# Reading an interface: a minibinder for an archaeal oxidase-family protein

The target, a pyridoxamine 5'-phosphate oxidase family protein from a Nitrososphaeria archaeon: MHDFRDYEIDFMNKARVMRFASITMDNYPHVVPLCHIYYDGCIYAVTDYGTKKLENIKYSNRVAVIIDEYGEPWGKNKGIMIQGRAEILEGGEEYRRVAELLTEKFPYYKKKPYGPIVEGDAPIIKIIPEKAVSWGLKPRRKR

The starting design, a 65-residue minibinder: MDLDEIKRKAKEIYQLRSSGRKRVYAAIFEDGTAYVFMVRNGRLEDMTRFSLEEILDLLLINSSH

Backbone model:
């Protein structure tokens, strides 16, 4: 499991959307946006059953994530890329805790009929980081 | 408001979620009001007002499969 720096965790907490990459059954990359949280060393997102990304994860659990910000001024670009392994949570204590945290970060999950996040209705992707590279996130010294 | 009225009056309709026989949509009207509604077995079952900012976020994260 990868250890993140505090400023990397802060960036992931503030960002609302990651780009999530998975491997198709015919070995092509598949990349989609997902709203995410960081929690206790892992990254999580809720999705729907019957999606391509879930089919891909069942074929291969090797995944990647990028979270970035593009800035118009030179030197304002920043981000983090993470490689890891995906698991699918469908219920239980971890599911319920993560669903609660997702709802806290994204309040529209409090509003029917889009939310709530409920066992049996929506699976959660858990990403266990193995390697990460970040850029432009390190706090500047006072100079 | 019923499903036929939504189809007739909405400026735009987008699918947000699909799970089994349940479908969740966003409808945006000419005056800028927006709703998220659910259709199950071809019938409108739930509908709630959402802000346009919420709808734009939802369209982004549900723009792909």
């Amino acid at each position: 499991m990868h250890d993140f720096r505090d400023y990397e965790i802060d960036f992931m907490n503030k960002a609302r959307v990651m780009r999530f990459a998975s491997i198709t059954m015919d070995n092509y990359p598949h990349v989609v946006p997902l709203c995410h949280i960081y929690y206790d060393g892992c990254i999580y997102a809720v999705t729907d059953y019957g999606t391509k990304k879930l089919e891909n994860i069942k074929y291969s659990n090797r995944v990647a994530v990028i979270i970035d910000e593009y800035g118009e001024p030179w030197g304002k670009n920043k981000g983090i890329m993470i490689q890891g392994r995906a698991e699918i949570l469908e219920g239980g204590e971890e599911y319920r805790r993560v669903a609660e945290l997702l709802t806290e970060k994204f309040p529209y999950y409090k509003k029917k009929p889009y939310g709530p996040i409920v066992e049996g209705d929506a699976p959660i992707i858990k990403i266990i980081p193995e390697k990460a590279v970040s850029w432009g996130l390190k706090p500047r010294r006072k100079r | 408001m019923d499903l036929d009225e939504i189809k007739r009056k909405a400026k735009e309709i987008y699918q947000l979620r699909s799970s089994g026989r349940k479908r969740v949509y966003a409808a945006i009207f000419e005056d800028g009001t927006a709703y998220v509604f659910m259709v199950r077995n071809g019938r409108l079952e739930d509908m709630t007002r959402f802000s346009l900012e919420e709808i734009l976020d939802l369209l982004l994260i549900n723009s792909s499969h």

The site on the target includes a strand surface (V17, V32, P33, C35), an aromatic patch (F106, Y108), a loop running from K111 through P113 and Y114 to D121, and the stretch from D48 to K53. The binder faces it with a sheet and its second helix. Every structure and outcome here is computed, and none is measured.

Each round mutates the baseline, the best design so far. Mutated positions are always the binder's.

## Round 1

Q: Would you keep a variant with S to E at position 18 and L to M at position 60?

A: Predicted binding doesn't shift, so the baseline stays. In the first strand, E18 only grazes the target's D48 and Y49, as the serine does. In the second helix, M60 keeps the leucine's contact with the target's V17 and adds P33, for no evident gain.

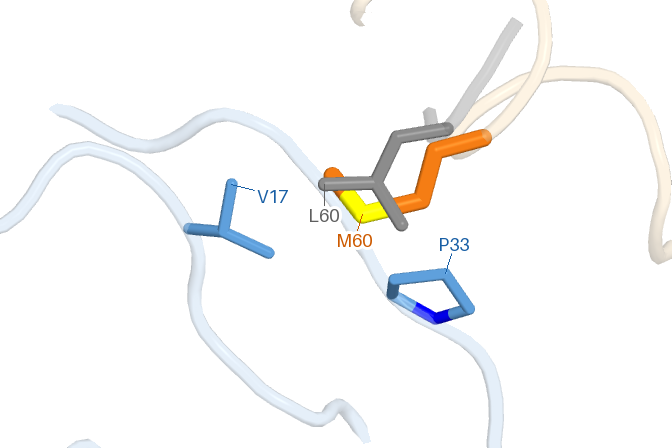
L to M at position 60 beside the target's V17 and P33, with the old side chain gray, the new one orange and target residues blue. These views use one predicted model apiece and draw its polar contacts as dashes; the text goes by what most predictions agree on, which may be fewer bonds.

## Round 2

Q: Do S to M at position 19 and V to D at position 24 improve complementarity?

A: No, predicted binding worsens. M19 gives up the serine's hydrogen bond to the backbone of the target's D121, and the binder's R17 and K22 lose their salt bridges to that aspartate. D24, in the second strand, puts a charge near the target's P113 and Y114 rings. Either mutation could be responsible.

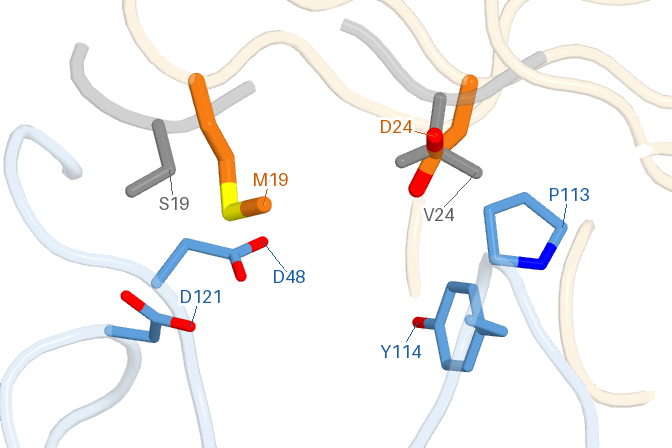
S to M at position 19 and V to D at position 24, with the target's D48, P113, Y114 and D121.

## Round 3

Q: With R to E at position 17 and S to A at position 51, is the binder stronger or weaker than the baseline?

A: Far weaker, by prediction, and no reliable pose emerges. The baseline's R17 forms salt bridges with the target's D48 and D121, lies against Y114 and hydrogen-bonds to its backbone. Glutamate would face those acids with a like charge. Since the binder's S51 has no steady contact, position 17 is the likelier cause.

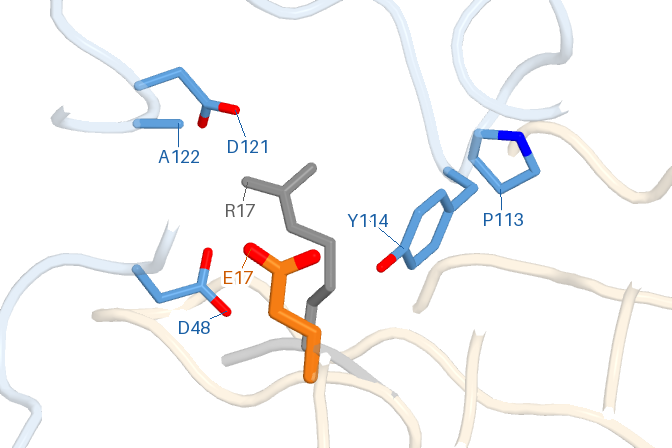
R to E at position 17, laid onto the baseline's pose, near the target's D48, Y114 and D121.

## Round 4

Q: How is binding affected by L to F at position 16 and V to K at position 24?

A: Very negatively in the model, which cannot place the binder with confidence. In the baseline, L16 rests on the target's Y114 and V24 skims P113. A bulky ring or a new charge might disturb that fit, but we cannot tell which.

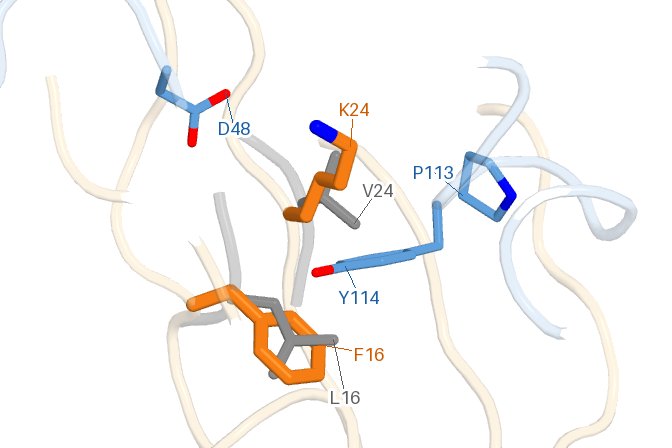
L to F at position 16 and V to K at position 24, laid onto the baseline's pose, with the target's D48, P113 and Y114.

## Round 5

Q: Would you keep or drop L to W at position 16 with D to N at position 57?

A: Drop it; predicted binding suffers badly. W16 still touches the target's Y114, while N57 trades a salt bridge with the target's R16 for a hydrogen bond to Y108. These contacts hardly explain so large a loss, though a ring at position 16 has now appeared in two poor variants.

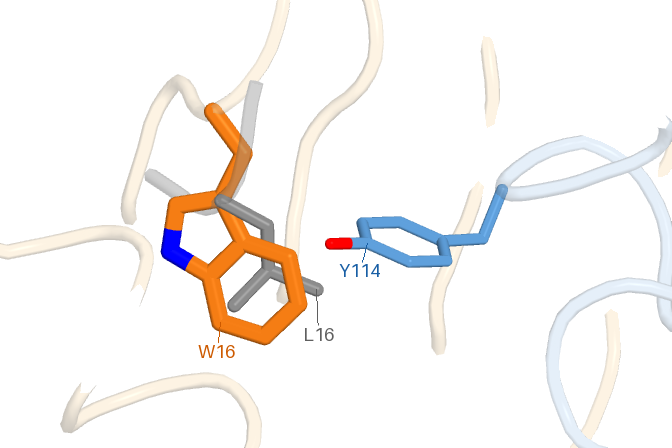
L to W at position 16 against the target's Y114.

## Round 6

Q: Do F to H at position 50 and L to M at position 60 make a better fit?

A: No, modelled binding worsens. The binder's loop residue F50 sits against the target's K111 and Y114. The smaller, more polar histidine keeps K111 but exchanges Y114 for Y108, and the binder's R17 and N62 lose their hydrogen bonds to Y114. M60 still meets the target's V17 and seems harmless in round 1, so suspicion falls on the histidine.

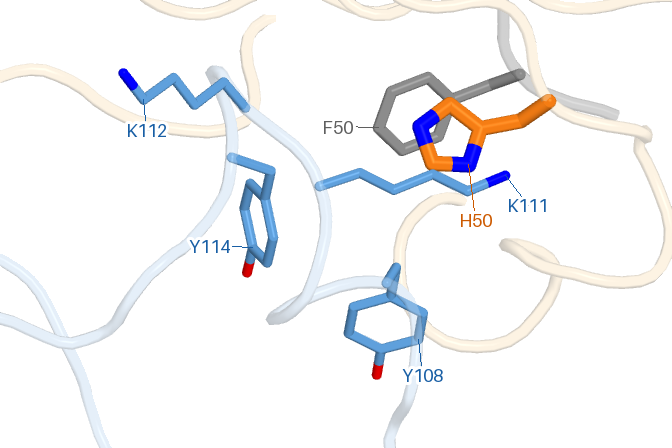
F to H at position 50 among the target's Y108, K111, K112 and Y114.

## Round 7

Q: Do T to A at position 48 and D to F at position 57 give a stronger or weaker binder?

A: Stronger, as predicted, and this becomes the baseline. Position 57, in the second helix, gives up its salt bridge with the target's R16 and settles a ring among V17, C35, F106 and Y108. A48, in the fourth strand, loses the threonine's hydrogen bond to the backbone of the target's K112, and the binder's R17 loses both salt bridges. Covering a hydrophobic patch plausibly outweighs these polar losses, although neither mutation is tested alone.

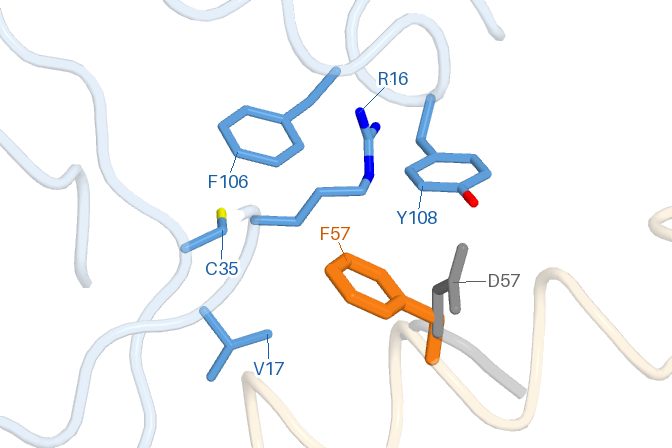
D to F at position 57, with the target's R16, V17, C35, F106 and Y108.

## Round 8

Q: What do L to I at position 58 and L to W at position 60 do to binding?

A: They lower it in the prediction. I58 keeps the leucine's partners, the target's Y108 and Y114, and W60 extends beyond the target's P33 to V17 and R19. However, the binder's F57 leaves the target's F106, and its V24 leaves Y114. The large indole or the branched isoleucine may be shifting the helix.

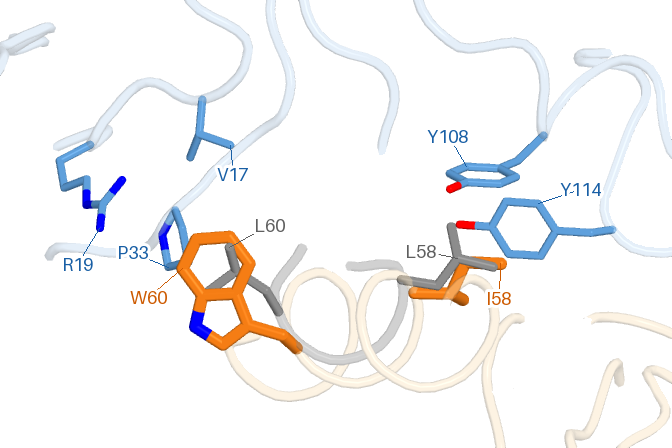
L to I at position 58 and L to W at position 60, with the target's V17, R19, P33, Y108 and Y114.

## Round 9

Q: Is R to E at position 17 with I to V at position 61 worth keeping?

A: No; predicted binding falls sharply, with no trustworthy pose. In this baseline R17 has no salt bridges, but it still lies on the target's Y114 and donates a hydrogen bond to its backbone, which glutamate's side chain cannot do. Valine may also shorten position 61's reach to the target's C35.

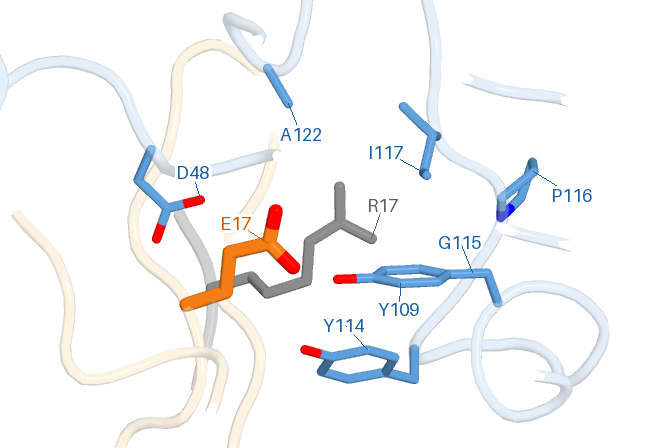
R to E at position 17, laid onto the baseline's pose, near the target's D48, Y114, G115 and P116.

## Round 10

Q: Is complementarity improved by S to H at position 19 and V to Y at position 36?

A: No, computed binding is far worse, and the pose is uncertain. The baseline's S19 hydrogen-bonds to the target's D121, while V36, in the third strand, rests on P113 and Y114. Both are small residues close to the target, so either ring could crowd the interface.

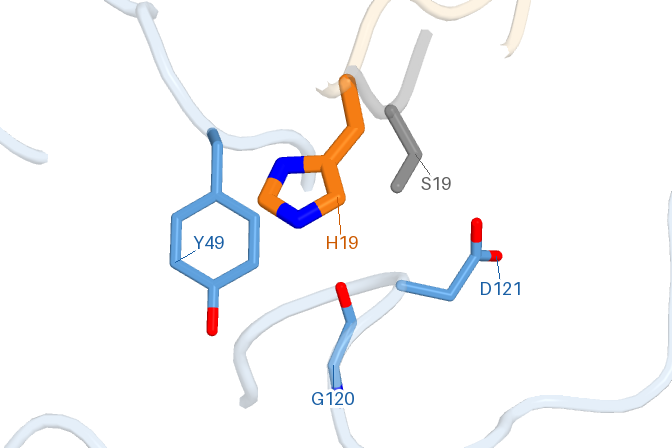
S to H at position 19 near the target's Y49, G120 and D121.

## Round 11

Q: Does the binder come out stronger or weaker with R to M at position 17 and F to Q at position 50?

A: Much weaker in the model, again without a dependable pose. Methionine keeps some of arginine's length but cannot donate its hydrogen bond, and glutamine removes the ring that lies on the target's K111 and Y114. Weakening two contacts with Y114 at once is a plausible cause.

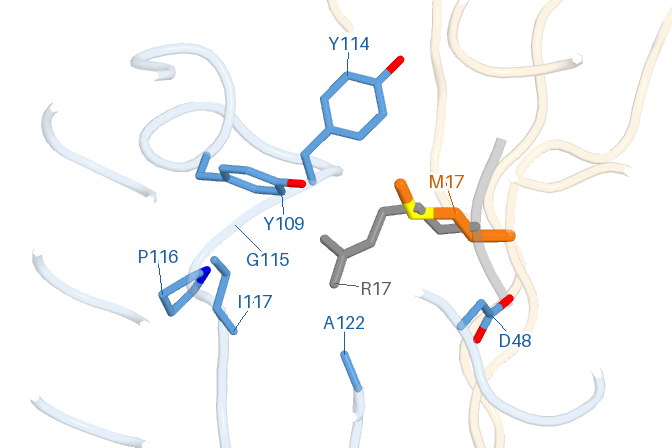
R to M at position 17 near the target's D48, Y109, Y114 and P116.

## Round 12

Q: How does binding respond to S to A at position 19 and H to N at position 65?

A: Positively, the prediction says, and both carry forward into a new baseline. A19 gives up the serine's hydrogen bonds but stays against the target's D121. At the binder's C-terminus, the histidine only brushes the target, whereas N65 nestles against its T51 and K52 and hydrogen-bonds with the backbone of K52 and K53. That new anchor may explain the gain, though the alanine could contribute.

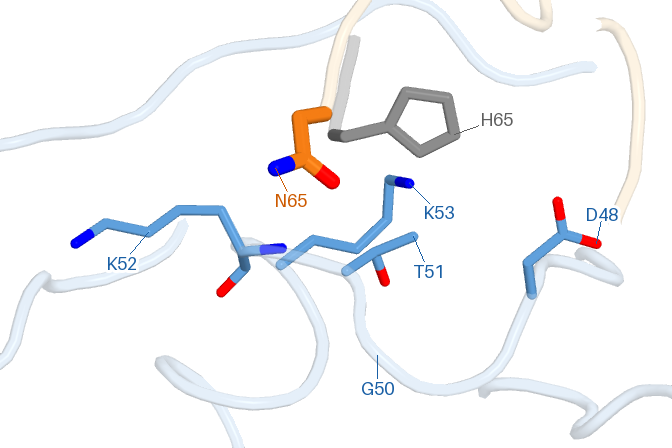
H to N at position 65, with the target's D48, G50, T51, K52 and K53.

## Round 13

Q: Would you keep V to P at position 36 together with L to M at position 58?

A: Drop it; expected binding suffers greatly. M58 retains contact with the target's Y108 and Y114, but position 36 loses its hold on P113 and Y114. Proline also lacks the backbone NH that strands use for pairing, so it may distort the binder's sheet.

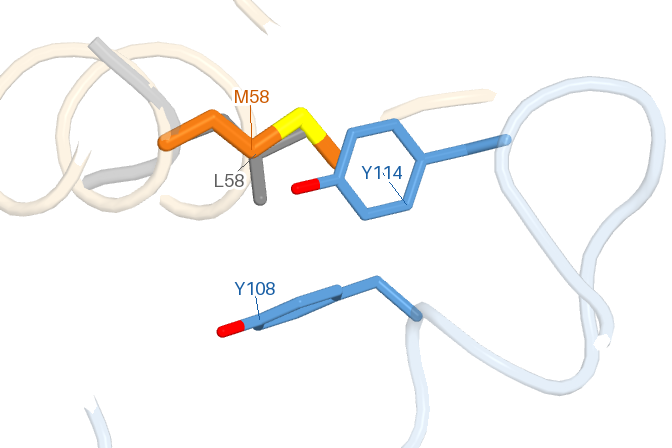
L to M at position 58 beside the target's Y108 and Y114.

## Round 14

Q: Do S to F at position 18 and I to M at position 61 improve the match to the target?

A: No, predicted binding is far worse. F18 keeps the backbone hydrogen bond to the target's D48 and adds packing there. Helix residue 61 moves from the target's C35 and Y108 to V17, P33, L34 and C35, while the binder's F57 loses V17. The methionine may be intruding on its neighbor's space.

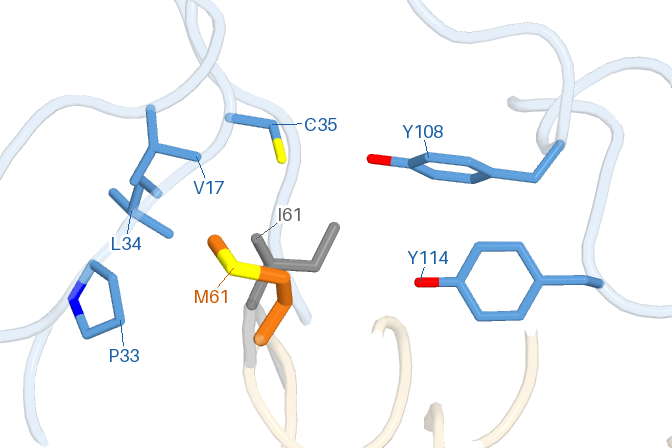
I to M at position 61, with the target's V17, P33, L34, C35 and Y108.

## Round 15

Q: Is a variant with M to Y at position 47 and I to M at position 61 stronger or weaker?

A: Weaker, by computation. Position 47, in the fourth strand, hardly reaches the target's P113 with either side chain. M61 repeats its shift away from the target's Y108, the binder's F57 again loses V17, and its L60 loses P33. The repetition points toward the methionine.

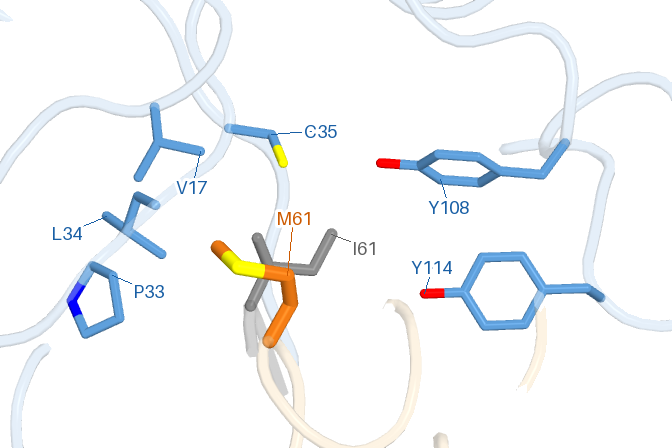
I to M at position 61 among the target's V17, P33, C35 and Y108.

## Round 16

Q: How is binding affected by S to F at position 18 and S to P at position 51?

A: Negatively, in the prediction. F18 again lies on the target's D48, and P51 just grazes K111. The contacts offer no clear explanation, but a ring covering an aspartate or a stiffened binder loop could each carry a cost.

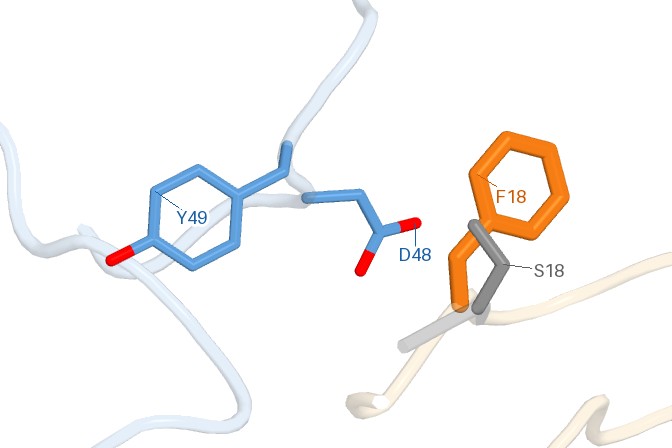
S to F at position 18 beside the target's D48 and Y49.

## Round 17

Q: Keep or drop M to L at position 38 with F to W at position 50?

A: Either way; modelled binding is about level, and the baseline stands. W50 preserves contact with the target's K111 and Y114, adds Y108 and hydrogen-bonds to the backbone of K112. In the third strand, L38 largely loses the methionine's contact with the target's P113. The effects may cancel, or both may be small.

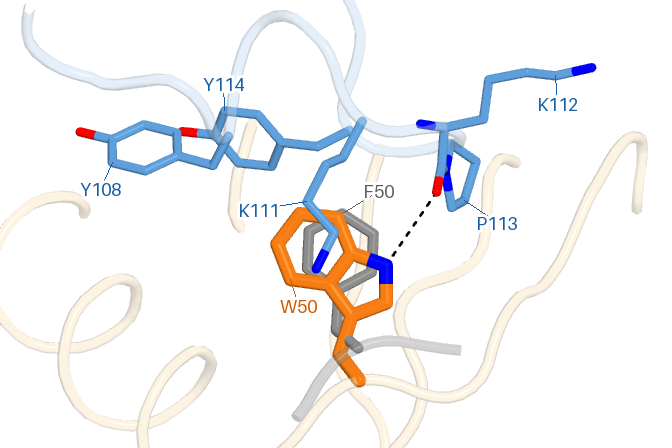
F to W at position 50, with the target's Y108, K111, K112, P113 and Y114.

## Round 18

Q: Do L to F at position 16 and D to A at position 46 improve complementarity?

A: No, predicted binding drops steeply. F16 still touches the target's Y114, and A46 still touches P113. But the binder's R17 and V24 no longer pack against Y114, and its A19 leaves the target's D121. A ring at position 16 may push its neighbors out of place, in keeping with rounds 4 and 5.

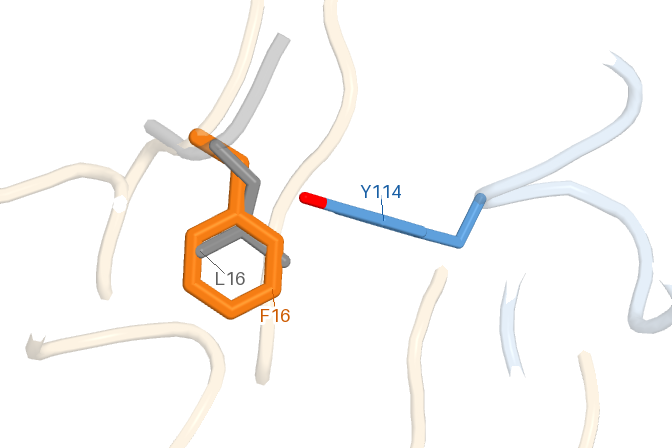
L to F at position 16 against the target's Y114.

## What the target wants

The best design comes from round 12. It carries S to A at position 19, T to A at position 48, D to F at position 57 and H to N at position 65, has a confidently modelled interface, and is predicted to bind better than the start.

Its sequence: MDLDEIKRKAKEIYQLRSAGRKRVYAAIFEDGTAYVFMVRNGRLEDMARFSLEEILFLLLINSSN

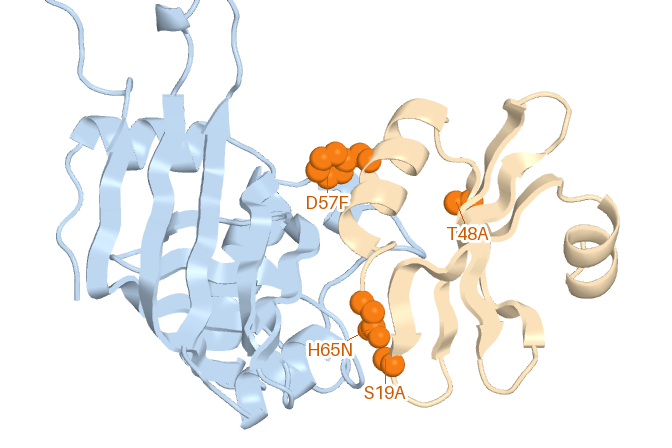
The final complex, with the target pale blue, the binder pale orange and the side chains that differ from the start as orange spheres.

Because the mutations come in pairs, preferences at single positions are inferences. The predictions favor a close-fitting collar around the target's P113 and Y114, built from the binder's L16, V24, V36 and L58, with a large aromatic side chain, F or perhaps W, at position 50. They favor arginine at position 17, which both packs on that tyrosine and hydrogen-bonds to the loop's backbone.

On the second helix, they favor a hydrophobic ring at position 57 over the target's V17, C35, F106 and Y108, supported by isoleucine at 61 and leucine or methionine at 60. At the edges, they favor a small residue at 19 and asparagine at 65, where it meets the target's backbone. The binder's K22 and E54 retain salt bridges to the target's D121 and K111.

The predictions weigh against replacing the binder's R17, and against rings at 16 or 18, bulk at 19, charge at 24, proline or tyrosine at 36, histidine or glutamine at 50, and methionine at 61. A larger side chain that touches more of this target often fares worse when its neighbors lose their own contacts.